# Substitutions in a nanobody against a putative endonuclease

The target is a putative endonuclease from Thermodesulfobacteriota, or possibly one domain of it. The site covers a strand, the loops at either end and parts of nearby helices.

Target sequence: MKNWQVYLLKCSDNSLYCGVTKDLDNRLSNHNNGTASKYTRSRLPVNIVAVKNDLTKKEAFKLEYQIKKLPAEKKISALKRGNPERGNPKK

Starting nanobody sequence: EVQLVESGGGVVQPGGSLRLSCAASGFTISSYIMYWYRQAAGIERELIAAILRDGGKMYVDSVKGRFTISRDNSENTMYLQMNSLRAEDTGLYYCARFPPSPSEKFYTLESSLSWGQGTLVTVSS

Structure prediction before any mutation:
Amino acid sequence: MKNWQVYLLKCSDNSLYCGVTKDLDNRLSNHNNGTASKYTRSRLPVNIVAVKNDLTKKEAFKLEYQIKKLPAEKKISALKRGNPERGNPKK
Amino acid sequence: EVQLVESGGGVVQPGGSLRLSCAASGFTISSYIMYWYRQAAGIERELIAAILRDGGKMYVDSVKGRFTISRDNSENTMYLQMNSLRAEDTGLYYCARFPPSPSEKFYTLESSLSWGQGTLVTVSS
Repeated sequence: MKNWQVYLLKCSDNSLYCGVTKDLDNRLSNHNNGTASKYTRSRLPVNIVAVKNDLTKKEAFKLEYQIKKLPAEKKISALKRGNPERGNPKK
Repeated sequence: EVQLVESGGGVVQPGGSLRLSCAASGFTISSYIMYWYRQAAGIERELIAAILRDGGKMYVDSVKGRFTISRDNSENTMYLQMNSLRAEDTGLYYCARFPPSPSEKFYTLESSLSWGQGTLVTVSS
């Protein structure tokens, strides 16, 4: 249930890739074998920068979506602070 | 208790070779992602190579083709074979261990690494 992770990778061009997974070790291996993403395949090698554990699927995909839109320098701090369950202001 | 001890550094001429060792105790090296980093004077430590738990190897472009990471599970030791050394390879070389699943909800690579003390490589002509 809460077995999803959101992760950031540093790519060879110093860009940050954001993804989701239930098995980070396997996913990292697939990225570096070139079988996970077109983005990372052209920017190998890639390595872990930061990880958020213990998310539901819904939380992980929401957080990934939010982080992908941010400038690189804000992605790590946003991943740390991110809480997709926090409510919006009342209307 | 976890310990990492690097050795094998020294002074070598450009074009020469060195083999660094990272002797591990308190854990089994094949159960972790293991890294080599280096630090030149006045510069941040940089990742140069990694060996994954499944044995997959990764290298940054500046060392690819010249350096080879490996491990000997029977000796619980990781190695870095460095060939065709250049002056810009001079620096303090560290091995580091990354746990596969830290218990913290949020972590960074650098906050999760356990480090050795380093071994000095000097490439001079």

Numbering runs sequentially along each chain, without an antibody scheme, and residues belong to the binder unless marked as the target's. All structures and binding effects here are model predictions, so experiments might disagree. Each step modifies the parent, meaning the best design so far.

## Step 1: Y32S

Problem: Is the Y32S variant predicted to bind at least as well as the starting design?

Solution: Yes, it does better and becomes the parent. Neither tyrosine nor the much smaller serine at this CDR1 position makes lasting contact with the target, so the contacts leave the gain unexplained.

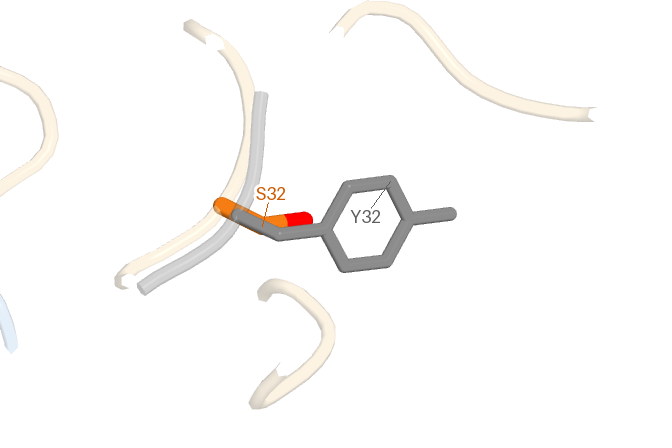
Y32S has no target residue near enough to draw; close-ups show old side chains in gray, new ones in orange and target residues in blue. These views use one predicted model apiece and draw its polar contacts as dashes; only those that persist from model to model count as bonds in the text.

## Step 2: G56V/S103R

Problem: If G56V/S103R is the only difference from the parent, does predicted binding stay the same?

Solution: No, it increases, and both substitutions are kept. In CDR2, V56 brushes target S29, N32 and N33, which glycine does not steadily reach. In CDR3, R103 grazes target N53 and D54, as serine does. Valine may fill space beside the helix, but this step cannot apportion the credit.

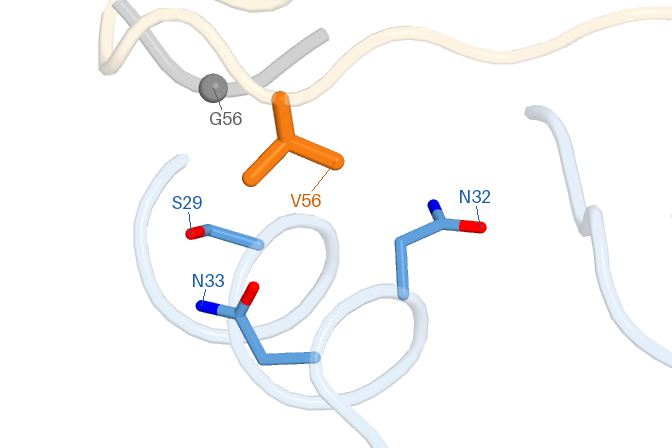
G56V with target S29, N32 and N33.

## Step 3: D54T/T108V

Problem: Is D54T/T108V beneficial, detrimental or neutral?

Solution: It is predicted to be strongly detrimental, so the parent stays. CDR2 position 54 loses its hydrogen bond to target S29, and K105 loses one to the backbone of target N53. In CDR3, V108 skims target V49 and A50 just as threonine does. The missing bonds plausibly contribute, though either substitution could be responsible.

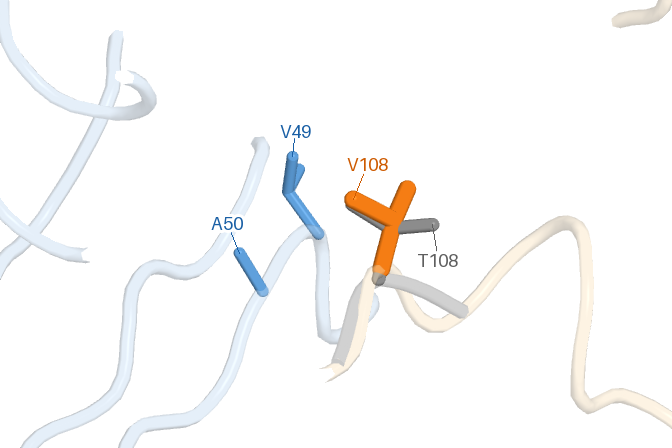
T108V with target V49 and A50.

## Step 4: D54S/S112R

Problem: Does D54S/S112R do anything to binding?

Solution: Yes, it strengthens predicted binding, and both substitutions carry forward. S54 keeps the hydrogen bond to target S29 with a smaller, uncharged side chain. CDR3 position 112 has no stable target contact before or after. Together they make the binder more positive, but the contacts offer no clear explanation.

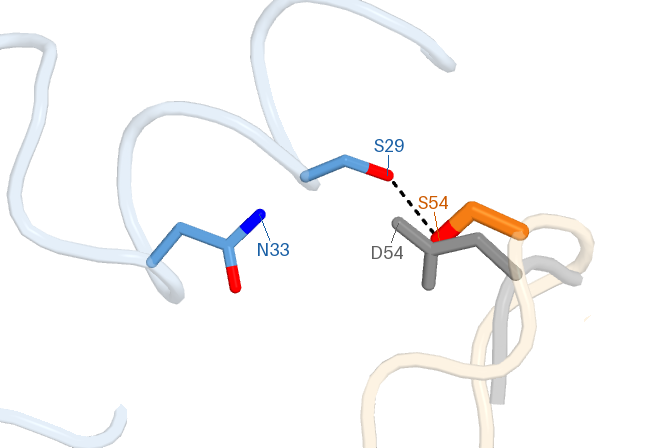
D54S with target S29 and N33.

## Step 5: Y35N/F106R

Problem: Does the Y35N/F106R variant at least match the parent?

Solution: No, its predicted binding falls far short, and it is dropped. In the parent, Y35 in CDR1 rests against and hydrogen-bonds to target N47, while F106 in CDR3 nestles among target A50, L79 and K80. The variant cannot be placed reliably, so its contacts are unknown. Replacing both aromatic rings with polar groups probably removes important packing.

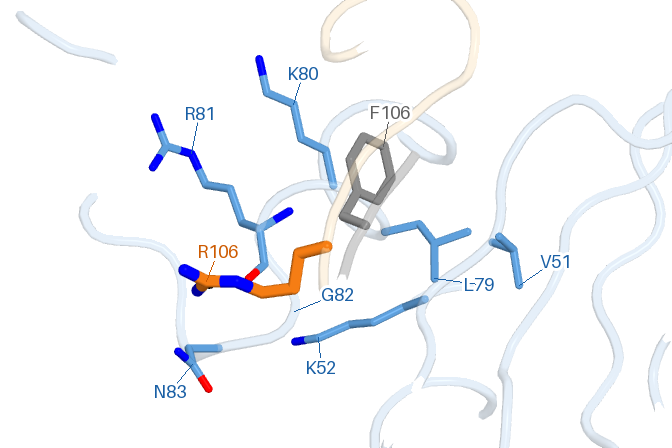
F106R with target V51, K52 and L79 through N83.

## Step 6: M58N/Y59I

Problem: With M58N/Y59I as the only change, would binding hold steady?

Solution: No, it is predicted to fall sharply, and the parent stands. In CDR2, M58 lies against target N32 and P45. N58 still meets target P45 and forms hydrogen bonds to target N32 and N47, while position 59 stays at the fringe of target P45. The new bonds may not repay the cost of shedding water and losing methionine's packing, though Y59I could also matter.

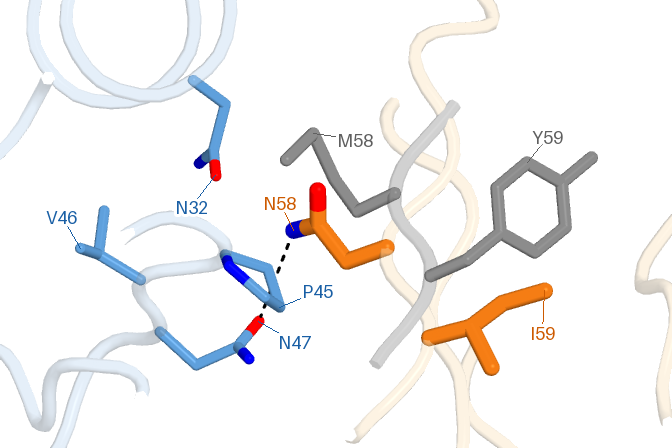
M58N/Y59I with target N32, P45, V46 and N47.

## Step 7: S54M/Y107W

Problem: Which label fits S54M/Y107W: beneficial, detrimental or neutral?

Solution: Detrimental, by prediction, so neither is kept. In CDR3, W107 preserves tyrosine's packing and backbone hydrogen bond with target V51 and also reaches target L24 and I48. M54, lacking a hydroxyl, gives up the bond to target S29. That loss may outweigh the added packing, or the larger ring may itself fit less well.

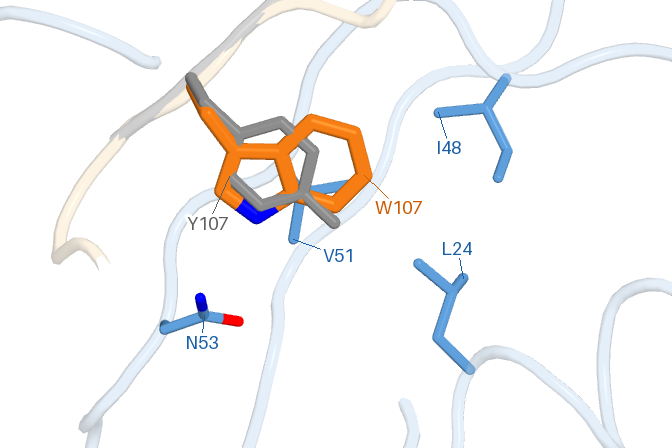
Y107W with target L24, I48, V51 and N53.

## Step 8: F98Y/K105P

Problem: Does F98Y/K105P affect binding at all?

Solution: Yes, this CDR3 pair greatly weakens modelled binding and is discarded. Y98 meets target I48 as phenylalanine does. P105 retains a backbone-to-backbone bond with target N53 but loses lysine's packing against target K52 and its additional bonds to the backbone of target N53 and D54. Binder L52 shifts from target S29 to N32, and S54 loses its hydrogen bond. Short, rigid proline is the likelier cause, though it is not tested alone.

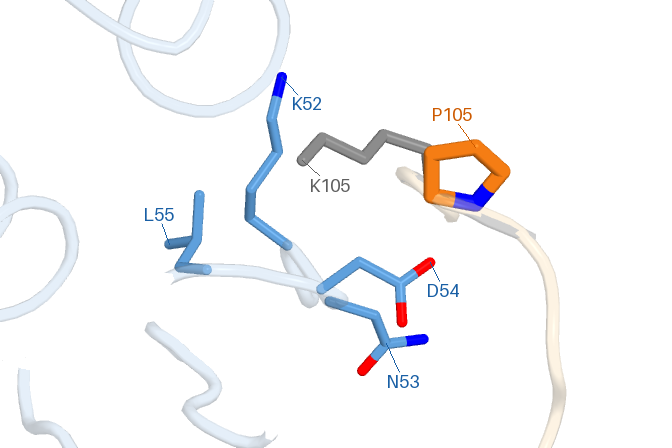
K105P with target K52, N53, D54 and L55.

## Step 9: P102A/T108R

Problem: Suppose you need a binder as good as the parent or better. Does P102A/T108R clear that bar?

Solution: No, it is predicted to fall short and is set aside. In CDR3, A102 keeps the backbone hydrogen bond to target N53, while R108 trades light contact with target V49 and A50 for packing against target I76. A looser loop without proline, or a charge beside a nonpolar residue, could explain the decline.

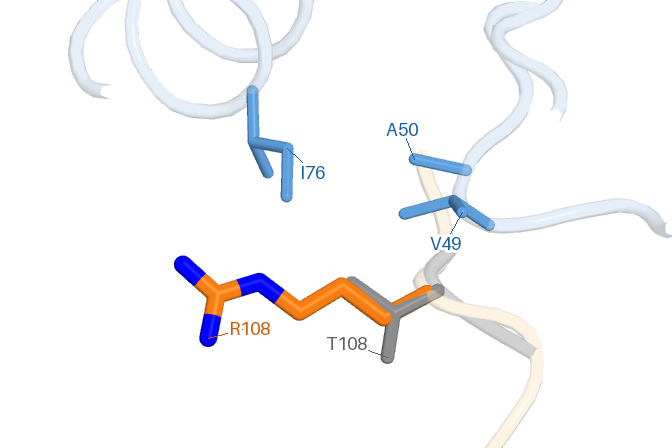
T108R with target V49, A50 and I76.

## Step 10: L109R

Problem: If only L109R separates a variant from the parent, is binding unchanged?

Solution: No, computed binding drops steeply, so leucine stays. R109 in CDR3 maintains the backbone bond and packing with target V49 but loses contact with target I48, and the bond from S54 to target S29 disappears. This nonpolar stretch of strand apparently suits branched leucine much better than long, charged arginine.

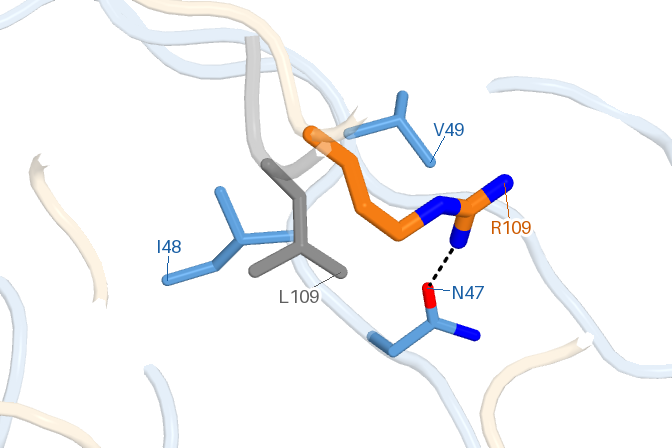
L109R with target N47, I48 and V49.

## Step 11: R103K

Problem: Would you call R103K beneficial, detrimental or neutral?

Solution: Neutral: predicted binding is about the same, and the parent keeps R103. Arginine grazes target N53 and D54, and lysine only the latter. Both are long and positive, which may make them interchangeable at the edge of the interface.

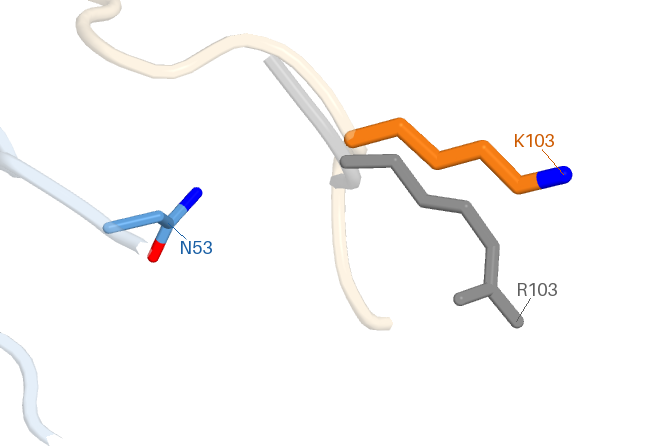
R103K with target N53.

## Step 12: F106I/Y107L

Problem: Does F106I/Y107L make any difference to binding?

Solution: Yes, predicted binding is far weaker, and the pair is rejected. The binder shifts, and I106 only brushes target V51, abandoning target A50, L79 and K80. L107 keeps its backbone bond and packing with target V51. Elsewhere, S54 and P102 lose their hydrogen bonds, and K105 no longer lies against target K52. The contacts point toward the missing F106 ring, without isolating it.

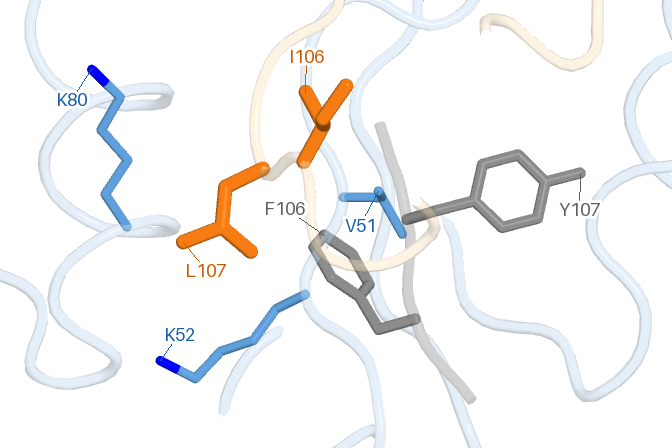
F106I/Y107L with target V51, K52 and K80, the old binder overlaid on the new pose.

## Step 13: K105D

Problem: Is the K105D variant at least the parent's equal?

Solution: No, it is predicted to bind less well, so lysine remains. D105 gains a salt bridge to target K52 and retains backbone pairing with target N53. However, it loses packing against target K52 and the additional bonds to the backbone of target N53 and D54. Lysine's reach seems worth more than the new charge pair.

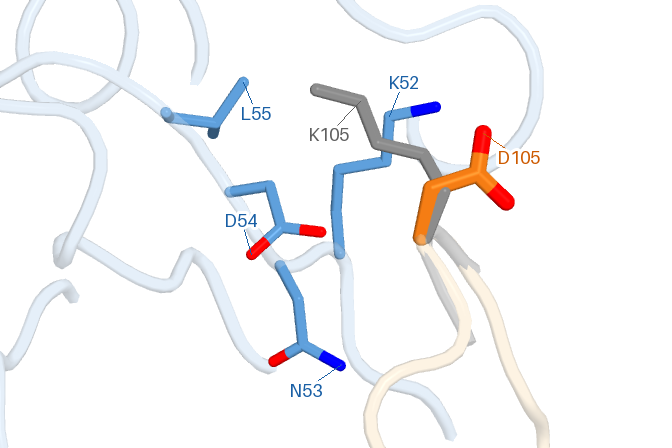
K105D with target K52, N53, D54 and L55.

## Step 14: F98L/T108V

Problem: Would binding remain the same with just F98L/T108V?

Solution: No, modelled binding decreases, and the parent is retained. L98 only skims target I48, where phenylalanine sits snugly. V108 adds a faint contact with target I76, and P102 loses its backbone bond to target N53. Reduced packing at position 98 is a plausible cause, though T108V may contribute.

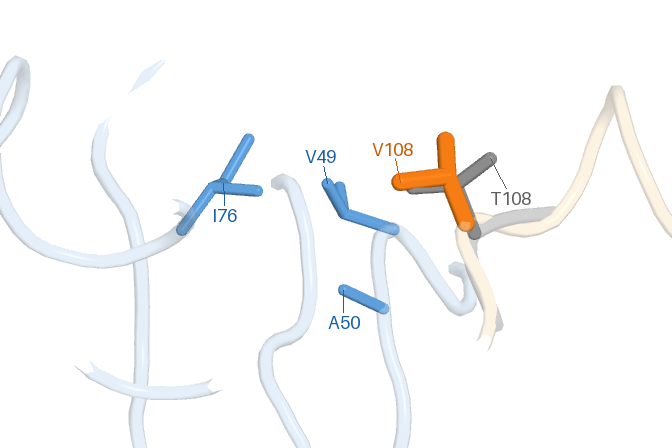
T108V with target V49, A50 and I76.

## Step 15: S54N/S111E

Problem: Does S54N/S111E count as beneficial, detrimental or neutral?

Solution: The prediction is detrimental, and neither carries forward. N54 still hydrogen-bonds to target S29, and CDR3 position 111 makes no lasting target contact in either form. Extra bulk or negative charge might matter, but the contacts do not account for the result.

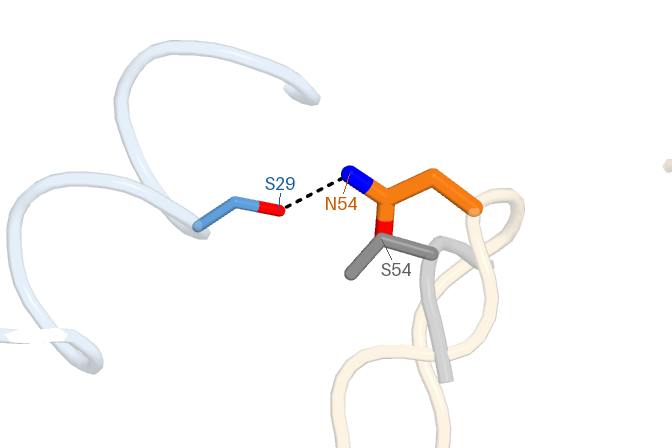
S54N with target S29.

## Step 16: Y35W/R53K

Problem: Does Y35W/R53K have any effect on binding?

Solution: Yes, it severely weakens predicted binding and is not kept. W35 still leans on target N47 but loses tyrosine's hydrogen bond to it. In CDR2, K53 preserves arginine's packing and salt bridge with target D25. L52 loses contact with target L28, and S54 its bond to target S29. Bulky tryptophan may disturb the neighbouring CDR2, although R53K could do so too.

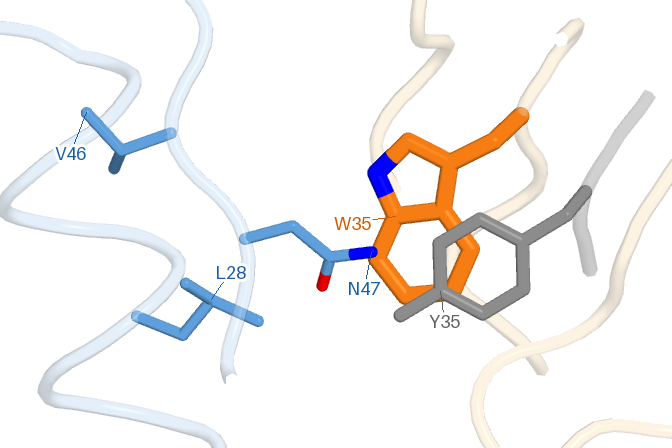
Y35W with target L28, V46 and N47.

## Step 17: V56G

Problem: Does the V56G variant measure up to the parent?

Solution: No, its computed binding falls far short, so valine stays. Restoring glycine removes light contacts with target N32 and N33, along with the bond from S54 to target S29. This isolates V56 as important in this parent, perhaps because it restrains a loop that glycine leaves flexible.

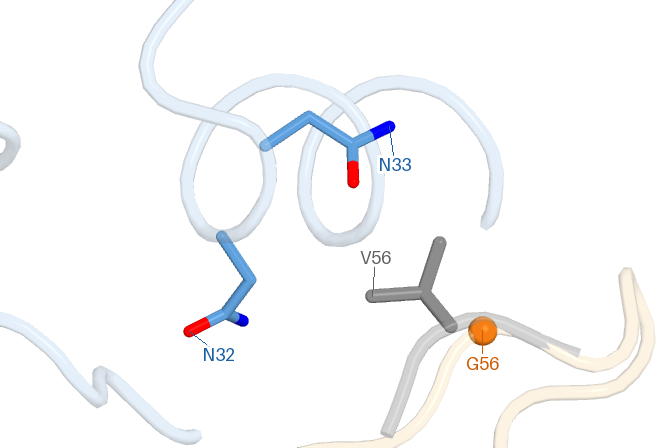
V56G with target N32 and N33.

## The resulting design

The best design comes from step 4 and carries Y32S/D54S/G56V/S103R/S112R. It is predicted to bind far better than the start, with a confidently modelled interface.

Final sequence: EVQLVESGGGVVQPGGSLRLSCAASGFTISSSIMYWYRQAAGIERELIAAILRSGVKMYVDSVKGRFTISRDNSENTMYLQMNSLRAEDTGLYYCARFPPSPREKFYTLESRLSWGQGTLVTVSS

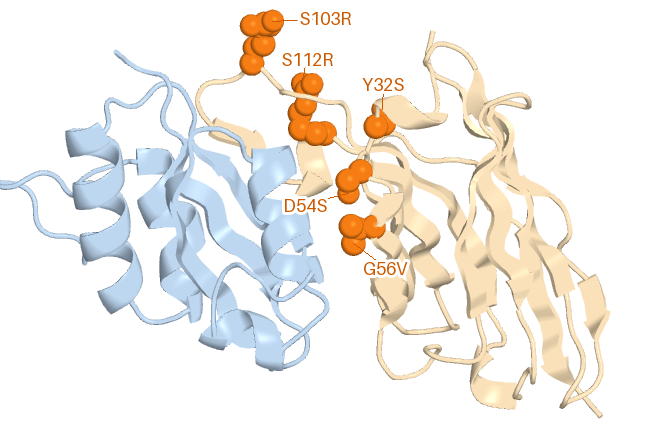
The whole final complex, with the target pale blue, the binder pale orange and side chains that differ from the start as orange spheres.

## What this target wants from a binder

The predictions favor a CDR3 whose backbone pairs with the target through K105, Y107 and L109, bonding to target N53, V51 and V49 respectively. Side chains matter too: the preferred pattern has long lysine at 105, nonpolar leucine at 109 and, judging from paired substitutions, phenylalanine at 98 against target I48 and at 106 among target A50, L79 and K80. Peripheral position 103 accepts arginine or lysine.

Elsewhere, the favored design has Y35 bonding to target N47, R53 pairing with target D25, small polar S54 at target S29, valine at 56, and M58 against target N32 and P45.

The predictions argue against glycine at 56, aspartate at 105 and arginine at 109, and less directly against replacing the interface aromatics or M58. An added hydrogen bond, salt bridge or larger ring does not ensure better predicted binding when existing contacts are lost along the way.